# An antibody Fv against a bacterial VOC family protein

The starting design is an antibody Fv that sits across strands and loops of its target, a bacterial VOC family protein. All structures and binding changes here are computed from predicted interfaces, not measured.

Target: MIEPIGIYHIGIPVDDLDRAEGFYTKVLGMKVAARIGESGARLVRLKCGDADVVLFQRPRPLRRNTLQEDGIAHQAFEVAPETFDEAVAFLKSQGYYHEGPVVRPSGRAVYFFDSEGNYQQLHASQ

Starting Fv: VH: EVQLVESGGGLVQPGGSLKLSCAASGFTFRSNYMNWVRQAPGKGLEWVARIDGKSFNYDTYYADSVKDRFTISRDDSKNTAYLQMNNLKTEDTAVYYCARIDFIGGRRESYWGQGTLVTVSS VL: QTVVTQEPSLTVSPGGTVTLTCGSSTGAVTGGNPVNWVQQKPGQAPRGLIGSTSNRFSGTPARFSGSLLGGKAALTLSGVQPEDEAEYYCLLGYSDYRVFGGGTKLTVL

A model of the two together, with the target as the first chain:
């Protein structure tokens, strides 16, 4: 039986790596851990709690929305409950489209798109 | 087959009221947000209002030009959205469309009704 | 007050290629501001062409493609047909509101 002990990283395909790095650092507050590779095959690793977010530039991004006709694949980034309202206000102040906030059994959630059009969620437990 | 059918337009004096209806069929109404969009004669499209579906708590949003005068609502049991328009002004004269405009979802459809004319004139 | 800007008019020959753009006064248009493109022919109701910036709706001809270009959303028509003569609106989504561009009148000559 395979027994994972955590998520090591998640990979997010992007059309423009510099634009995406800007979003994940300036909007989502992540820190760059490494930049790897050369023109046309570059990636950026970002720190996000106990896991990394890896942004990688592809010549042609995957059809993100067409894999999920009955649903939309996304990541949920955890934020501290006391900062959730500020995070929503920040998305609005920067002019980003979002849906919510809404209350779920697990806590509060807000849904948005990153600079590359990837569907994302902020979540605050409780 | 998806259909959106607007009704309730007509001639009204400034300061008057009308209620528009948008009857929907052919899709799961309760899980979709609905929009009203208007077009004044010879002008472009203007977004008017949005109402979210059940999973986003039926929240409502309005263009500044109609805020506090118009109210969007829905009745999911009748698959119908509504636009209550109060204190109408001559600049509210337009064809009013209901539309499903989806910013999320890959191959989802965008559907528009044929519109209903509202004329605000003395 | 958010303003969405489109070219007022463009002309293209049948079989040609034309690109319509959609810019926002709030800054560069990215994937974080999903765009819908809408076609309207004279005397007709609007028709959605593209959602989520690049996803063609069912029934949208393959000659229509959506993308991001130079900080704007773009609608490219390749192999333009006479029936593509219409007005084209972009619609940007924000959390509290939606904003249509002023529309581009496309003439096919």
């Amino acid at each position: 039986m395979i027994e994972p002990i955590g998520i090591y990283h998640i990979g997010i395909p992007v059309d423009d790596l510099d634009r995406a790095e800007g979003f994940y650092t300036k909007v989502l507050g992540m820190k760059v851990a490494a930049r790897i590779g050369e023109s046309g095959a570059r990636l950026v690793r970002l720190k996000c709690g106990d896991a990394d977010v890896v942004l990688f530039q592809r010549p042609r991004p995957l059809r993100r929305n067409t894999l999920q006709e009955d649903g939309i694949a996304h990541q949920a980034f955890e934020v501290a409950p006391e900062t959730f309202d500020e995070a929503v206000a920040f998305l609005k102040s920067q002019g980003y489209y979002h849906e919510g906030p809404v209350v779920r059994p697990s806590g509060r959630a807000v849904y948005f798109f990153d600079s590359e059009g990837n569907y994302q969620q902020l979540h605050a437990s409780q | 087959e998806v259909q959106l059918v607007e009704s309730g337009g007509g001639l009204v004096q400034p300061g008057g009221s009308l209620k528009l209806s948008c009857a929907a069929s052919g899709f799961t109404f309760r899980s979709n947000y609905m929009n009203w969009v208007r077009q004044a004669p010879g002008k472009g499209l203007e977004w008017v209002a949005r109402i979210d579906g059940k999973s986003f708590n039926y929240d409502t949003y309005y263009a500044d030009s109609v805020k506090d005068r118009f109210t969007i609502s829905r009745d999911d049991s009748k698959n119908t959205a509504y636009l209550q328009m109060n204190n109408l002004k001559t600049e509210d004269t337009a064809v009013y469309y209901c539309a499903r405009i989806d910013f999320i979802g890959g191959r989802r459809e965008s559907y528009w009704g044929q519109g209903t004319l509202v004329t605000v004139s003395s | 007050q958010t303003v969405v800007t489109q070219e007022p008019s463009l002309t293209v020959s049948p079989g040609g290629t034309v690109t319509l753009t959609c810019g926002s006064s709030t800054g560069a248009v990215t994937g974080g501001n999903p765009v819908n493109w809408v076609q309207q022919k004279p005397g007709q109701a609007p028709r959605g062409l593209i959602g989520s910036t690049s996803n063609r709706f069912s029934g949208t001809p393959a000659r229509f493609s959506g993308s991001l270009l130079g900080g704007k959303a773009a609608l490219t028509l390749s192999g333009v047909q006479p029936e593509d003569e219409a007005e084209y609106y972009c619609l940007l989504g924000y959390s509290d509101y939606r904003v249509f561009g002023g529309g581009t009148k496309l003439t096919v000559l």

Numbering is sequential along each chain. HC and LC mark the antibody's heavy and light chains, and residues without either prefix belong to the target.

HC F56 in CDR-H2 lies against E99, G100, V102 and Y111. From CDR-H3, HC F103 meets Y97 and HC I104 reaches E99, F113 and Y119. CDR-L1 hydrogen-bonds to the backbone of G95, Y97, D114 and S115, while CDR-L3 touches K92, Y97 and H98.

## Round 1: LC G31L

LC G31, which makes a main-chain hydrogen bond with S115, becomes leucine. Checked in silico, this looks like a downgrade. The variant has no reliable pose, but I suspect the loop needs glycine's small size or backbone freedom.

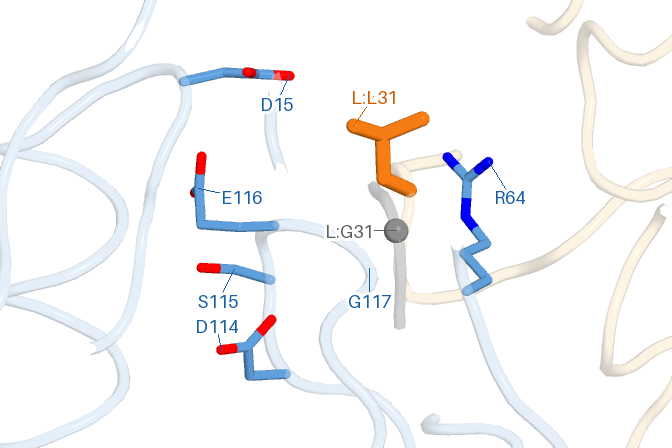
LC G31L, with the old residue in gray, the new in orange, and target residues including R64, S115 and E116 in blue. Throughout, dashed lines are the polar contacts of just the one model drawn; the description keeps to bonds found in a majority of the models.

## Round 2: HC F56H, LC G31D, LC N55T

Histidine replaces HC F56 against V102 and Y111, aspartate replaces LC G31 beside S115, and threonine replaces LC N55, which has no consistent contact. The model returns severely impaired binding. No dependable pose emerges. A more polar ring on a hydrophobic patch and a carboxylate near D114 and E116 are both plausible causes.

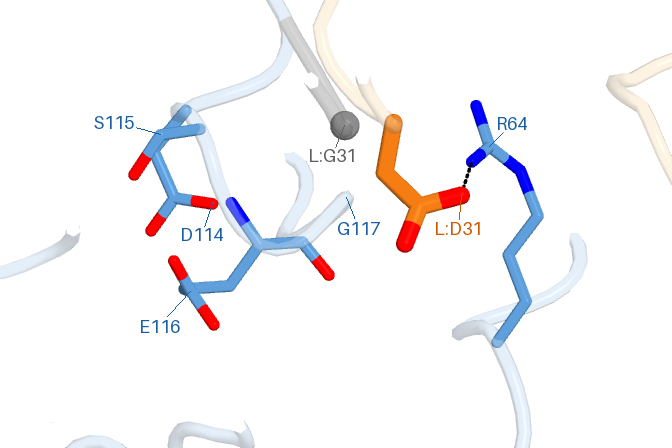
LC G31D beside target D114, S115 and E116.

## Round 3: LC D96N

LC D96, salt-bridged to K92, becomes asparagine. The variant shows better predicted binding and becomes the parent.

The neutral amide only grazes K92 and H98, but neighboring LC S95 gains main-chain hydrogen bonds with G95 and H98. Releasing the salt bridge may let CDR-L3 settle against the target backbone. Elsewhere, HC I104 leaves F113.

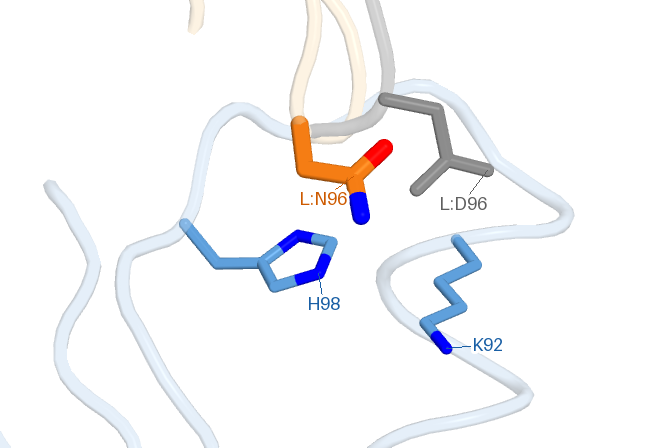
LC D96N with target K92 and H98.

## Round 4: LC G31P

Proline replaces LC G31, the backbone partner of S115. Predicted binding to the target is greatly reduced. The ring touches R19, R64 and E116, while the S115 bond passes to LC G32, which loses its bond to Y97. Proline is rigid and has no amide hydrogen, so it probably pushes the loop out of register.

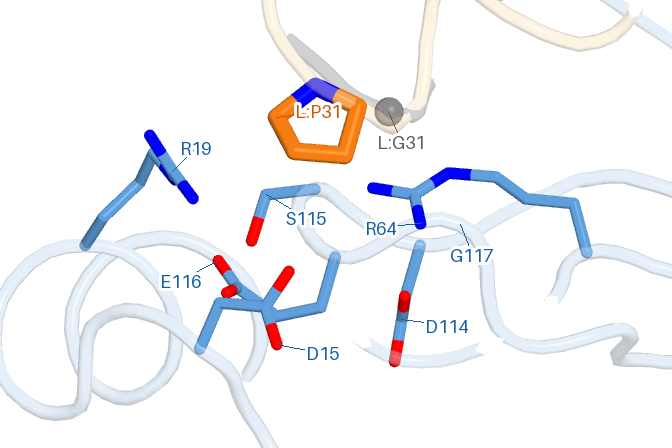
LC G31P among target R19, R64, S115 and E116.

## Round 5: HC G106A

HC G106, which just brushes T66, becomes alanine. In silico it looks like a wash, and the parent stays. Alanine gains a main-chain hydrogen bond with L67, and the contacts do not explain why that brings no benefit.

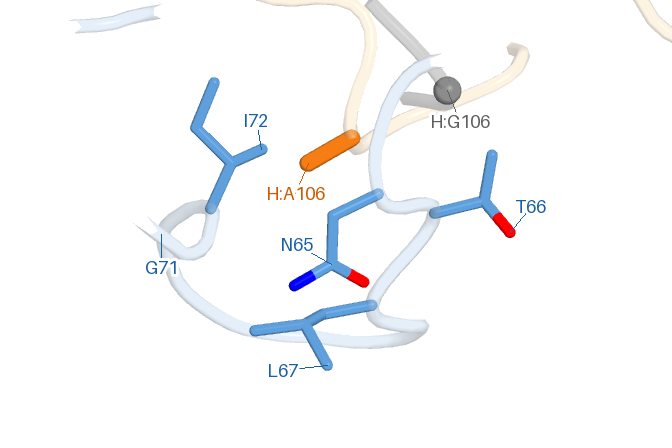
HC G106A near target T66, L67 and I72.

## Round 6: HC D59W, LC G32W, LC Y94K

Tryptophans replace HC D59, which skims P101, and LC G32, which bonds to the Y97 and D114 backbone. Lysine replaces LC Y94 against G95. The model predicts badly impaired binding.

HC W59 bonds to the P101 backbone. LC W32 keeps its bonds and adds contact with F23, Y96, D114 and S115. However, LC K94 hardly reaches G95 or Y97, and LC T30 leaves S115. Crowding in CDR-L1 or the lost tyrosine packing could be responsible.

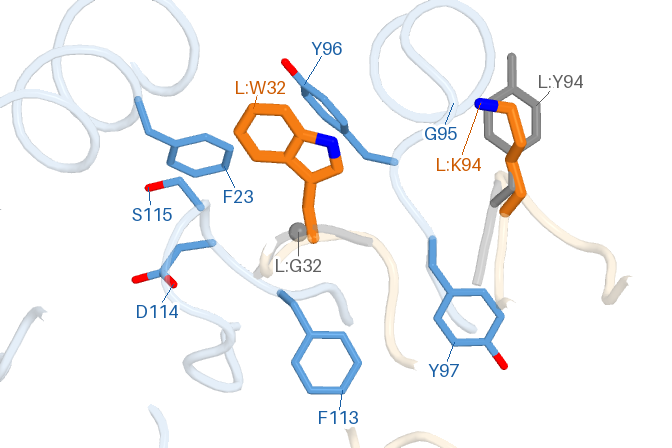
LC G32W and LC Y94K with target F23, G95, Y96, Y97 and D114.

## Round 7: HC I104P

HC I104, resting on I72 in this parent, becomes proline. The variant shows poorer computed binding. Proline meets Y97, but HC F103 and LC P34 lose their packing on that ring and LC R98 loses its hydrogen bond to it. The new contact probably cannot repay that disruption.

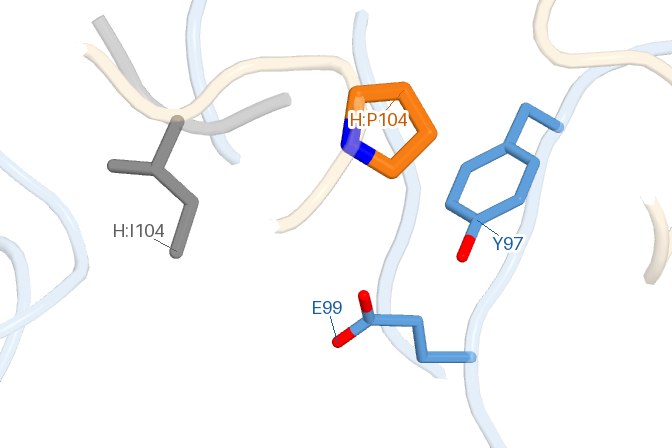
HC I104P with target Y97 and E99, the old binder laid onto the new pose.

## Round 8: HC G106H

Histidine replaces HC G106 at the edge of T66. The computational check suggests a downgrade. The ring lies against I72. Since alanine is tolerated, this position may have room for a methyl group but not a ring.

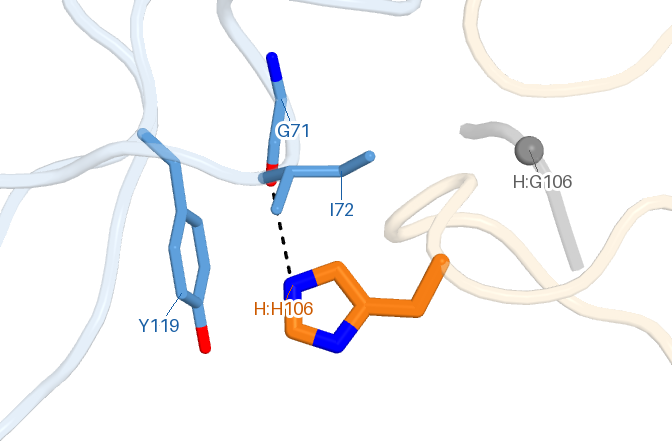
HC G106H near target G71, I72 and Y119, the old binder superposed on the new pose.

## Round 9: HC Y33W, HC I104L, LC S95W

Tryptophans replace HC Y33, hydrogen-bonded to E99, and LC S95, paired with the G95 and H98 backbone. Leucine replaces HC I104 on I72. Modelled binding is sharply impaired.

HC W33 still touches E99 but loses the hydrogen bond, and HC L104 lies on F113 and Y119. LC W95 contacts K92 and bonds to H98 without the main-chain pairing, while LC R98 loses its bond to Y97. The lost hydrogen bonds likely matter, though no single change can be blamed.

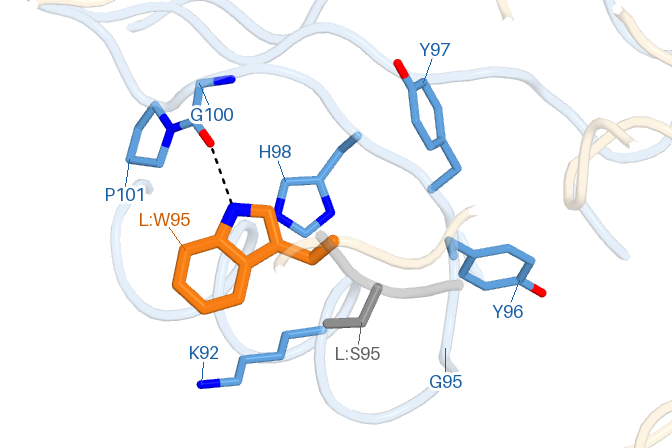
LC S95W with target K92, G95, Y97 and H98.

## Round 10: HC G105Y, LC G32A, LC S54N

HC G105, grazing T66 and I72, becomes tyrosine. LC G32, bonded to the Y97 and D114 backbone, becomes alanine. LC S54, with no steady partner, becomes asparagine. The variant shows improved predicted binding to the target, and all three changes enter the parent.

HC Y105 lies across Q68 and E69. LC A32 touches Y96 and keeps its bond to D114, though not to Y97, and LC N54 brushes P61. HC I104 moves from I72 back to F113, HC R108 meets E69, and LC R98 forms a salt bridge with E99. The broader packing and new ion pair plausibly help, but the credit cannot be divided.

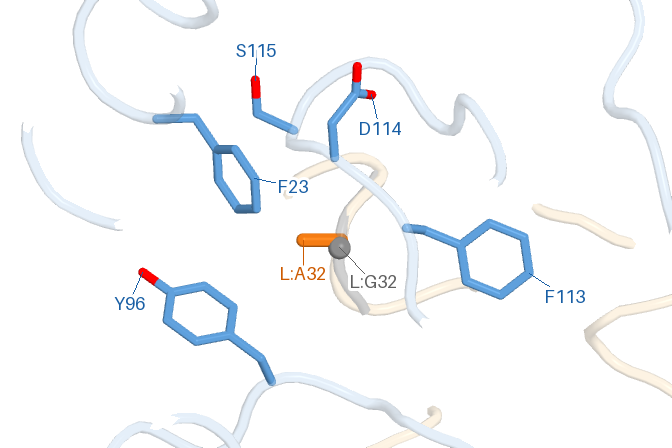
LC G32A with target F23, Y96 and D114.

## Round 11: LC S95Y

Tyrosine replaces LC S95, the main-chain partner of G95 and H98. In silico, this looks like a step down. The ring rests on K92 and G95, but the backbone pairing disappears, as does the salt bridge from LC R98 to E99. As with tryptophan, bulk seems to hold the backbones apart.

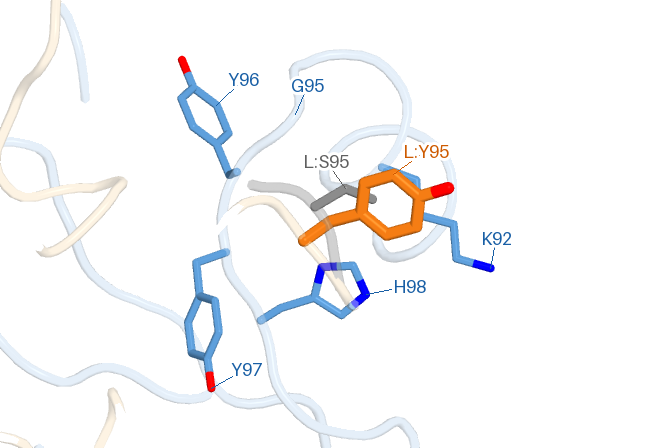
LC S95Y beside target K92, G95 and H98.

## Round 12: HC R50Y, HC S55T, LC S52L

Tyrosine replaces HC R50, which lightly touches Y97. Threonine replaces HC S55, whose backbone bonds to R104, and leucine replaces LC S52, which skims R64. The model reports impaired binding.

HC Y50 bonds to E99 and LC L52 reaches F113, but HC T55 loses the R104 bond and LC S95 trades its main-chain pairing for other contacts. Those backbone losses may outweigh the gains.

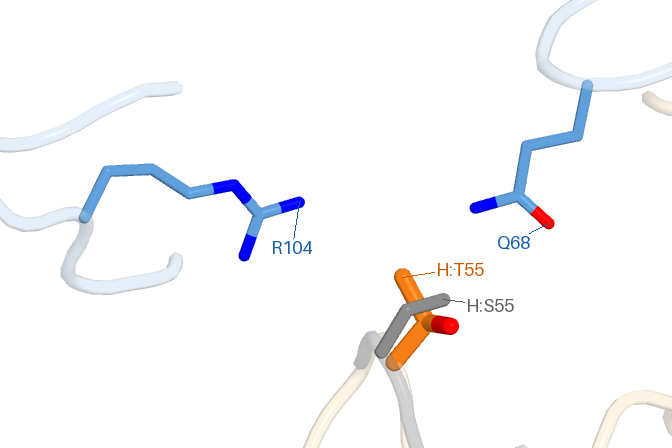
HC S55T with target Q68 and R104.

## Round 13: HC I104P

HC I104, now against E99, F113 and Y119, becomes proline. Predicted binding is essentially unchanged, so the parent stays.

The pose shifts, with the proline backbone bonding to Y119 and HC Y105 packing there too. HC F103 leaves Y97 and LC R98 loses its salt bridge. HC Y105, absent in round 7, may help compensate.

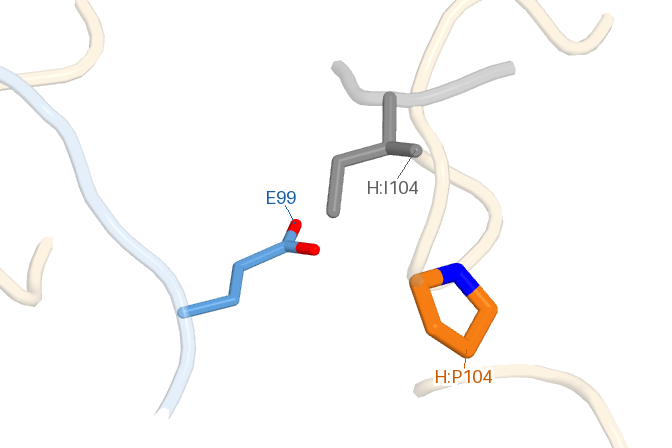
HC I104P near target E99, the old binder overlaid on the new pose.

## Round 14: LC G31P

LC G31, still bonded to S115 and now next to LC A32, becomes proline. The variant shows greatly reduced binding in the model. Proline touches S115 and E116 without the hydrogen bond, and LC T30 comes away from R19 and S115. The loop again seems to depend on glycine's geometry.

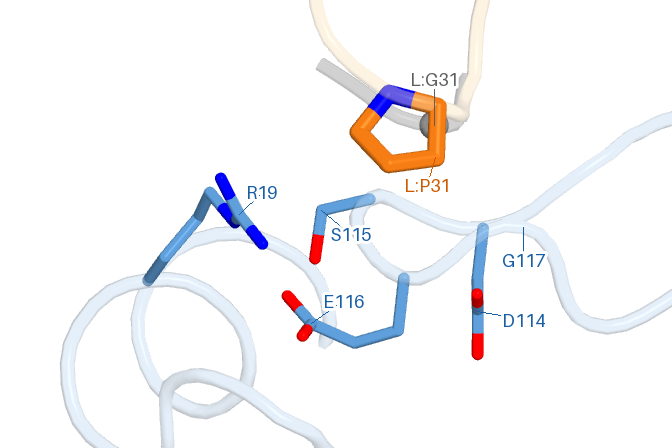
LC G31P with target R19, S115 and E116.

## The resulting design: HC G105Y, LC G32A, LC S54N, LC D96N

The best design is the round 10 variant. Its interface is modelled with confidence, and it is predicted to bind far better than the start.

Final Fv: VH: EVQLVESGGGLVQPGGSLKLSCAASGFTFRSNYMNWVRQAPGKGLEWVARIDGKSFNYDTYYADSVKDRFTISRDDSKNTAYLQMNNLKTEDTAVYYCARIDFIYGRRESYWGQGTLVTVSS VL: QTVVTQEPSLTVSPGGTVTLTCGSSTGAVTGANPVNWVQQKPGQAPRGLIGSTNNRFSGTPARFSGSLLGGKAALTLSGVQPEDEAEYYCLLGYSNYRVFGGGTKLTVL

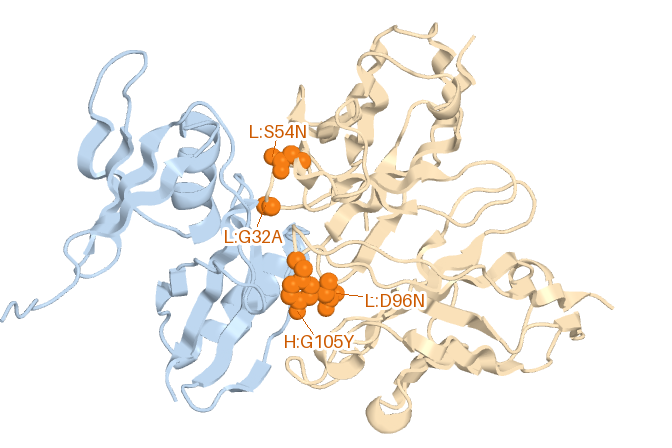
The whole final complex, with the target pale blue, the binder pale orange and the changed side chains as orange spheres.

## What this target wants

The predictions favor close backbone pairing by the light chain, supported by small residues: LC G31 against S115, LC A32 against D114, and LC S95 against G95 and H98. Neutral LC N96 is preferred to the salt-bridging aspartate.

Around that pairing, the favored design keeps hydrophobic packing, with HC F56 on V102 and Y111, HC F103 and LC P34 on Y97, and HC I104 on F113 and Y119. HC Y33 and LC R98 give E99 polar partners, while HC Y105 and HC R108 cover E69. Most of these positions are not tested individually.

The predictions argue against replacing LC G31, especially with proline, and against rings in place of LC S95 or HC G106. Extra side-chain packing generally fails to pay when it costs the backbone bonds at LC G31 or LC S95.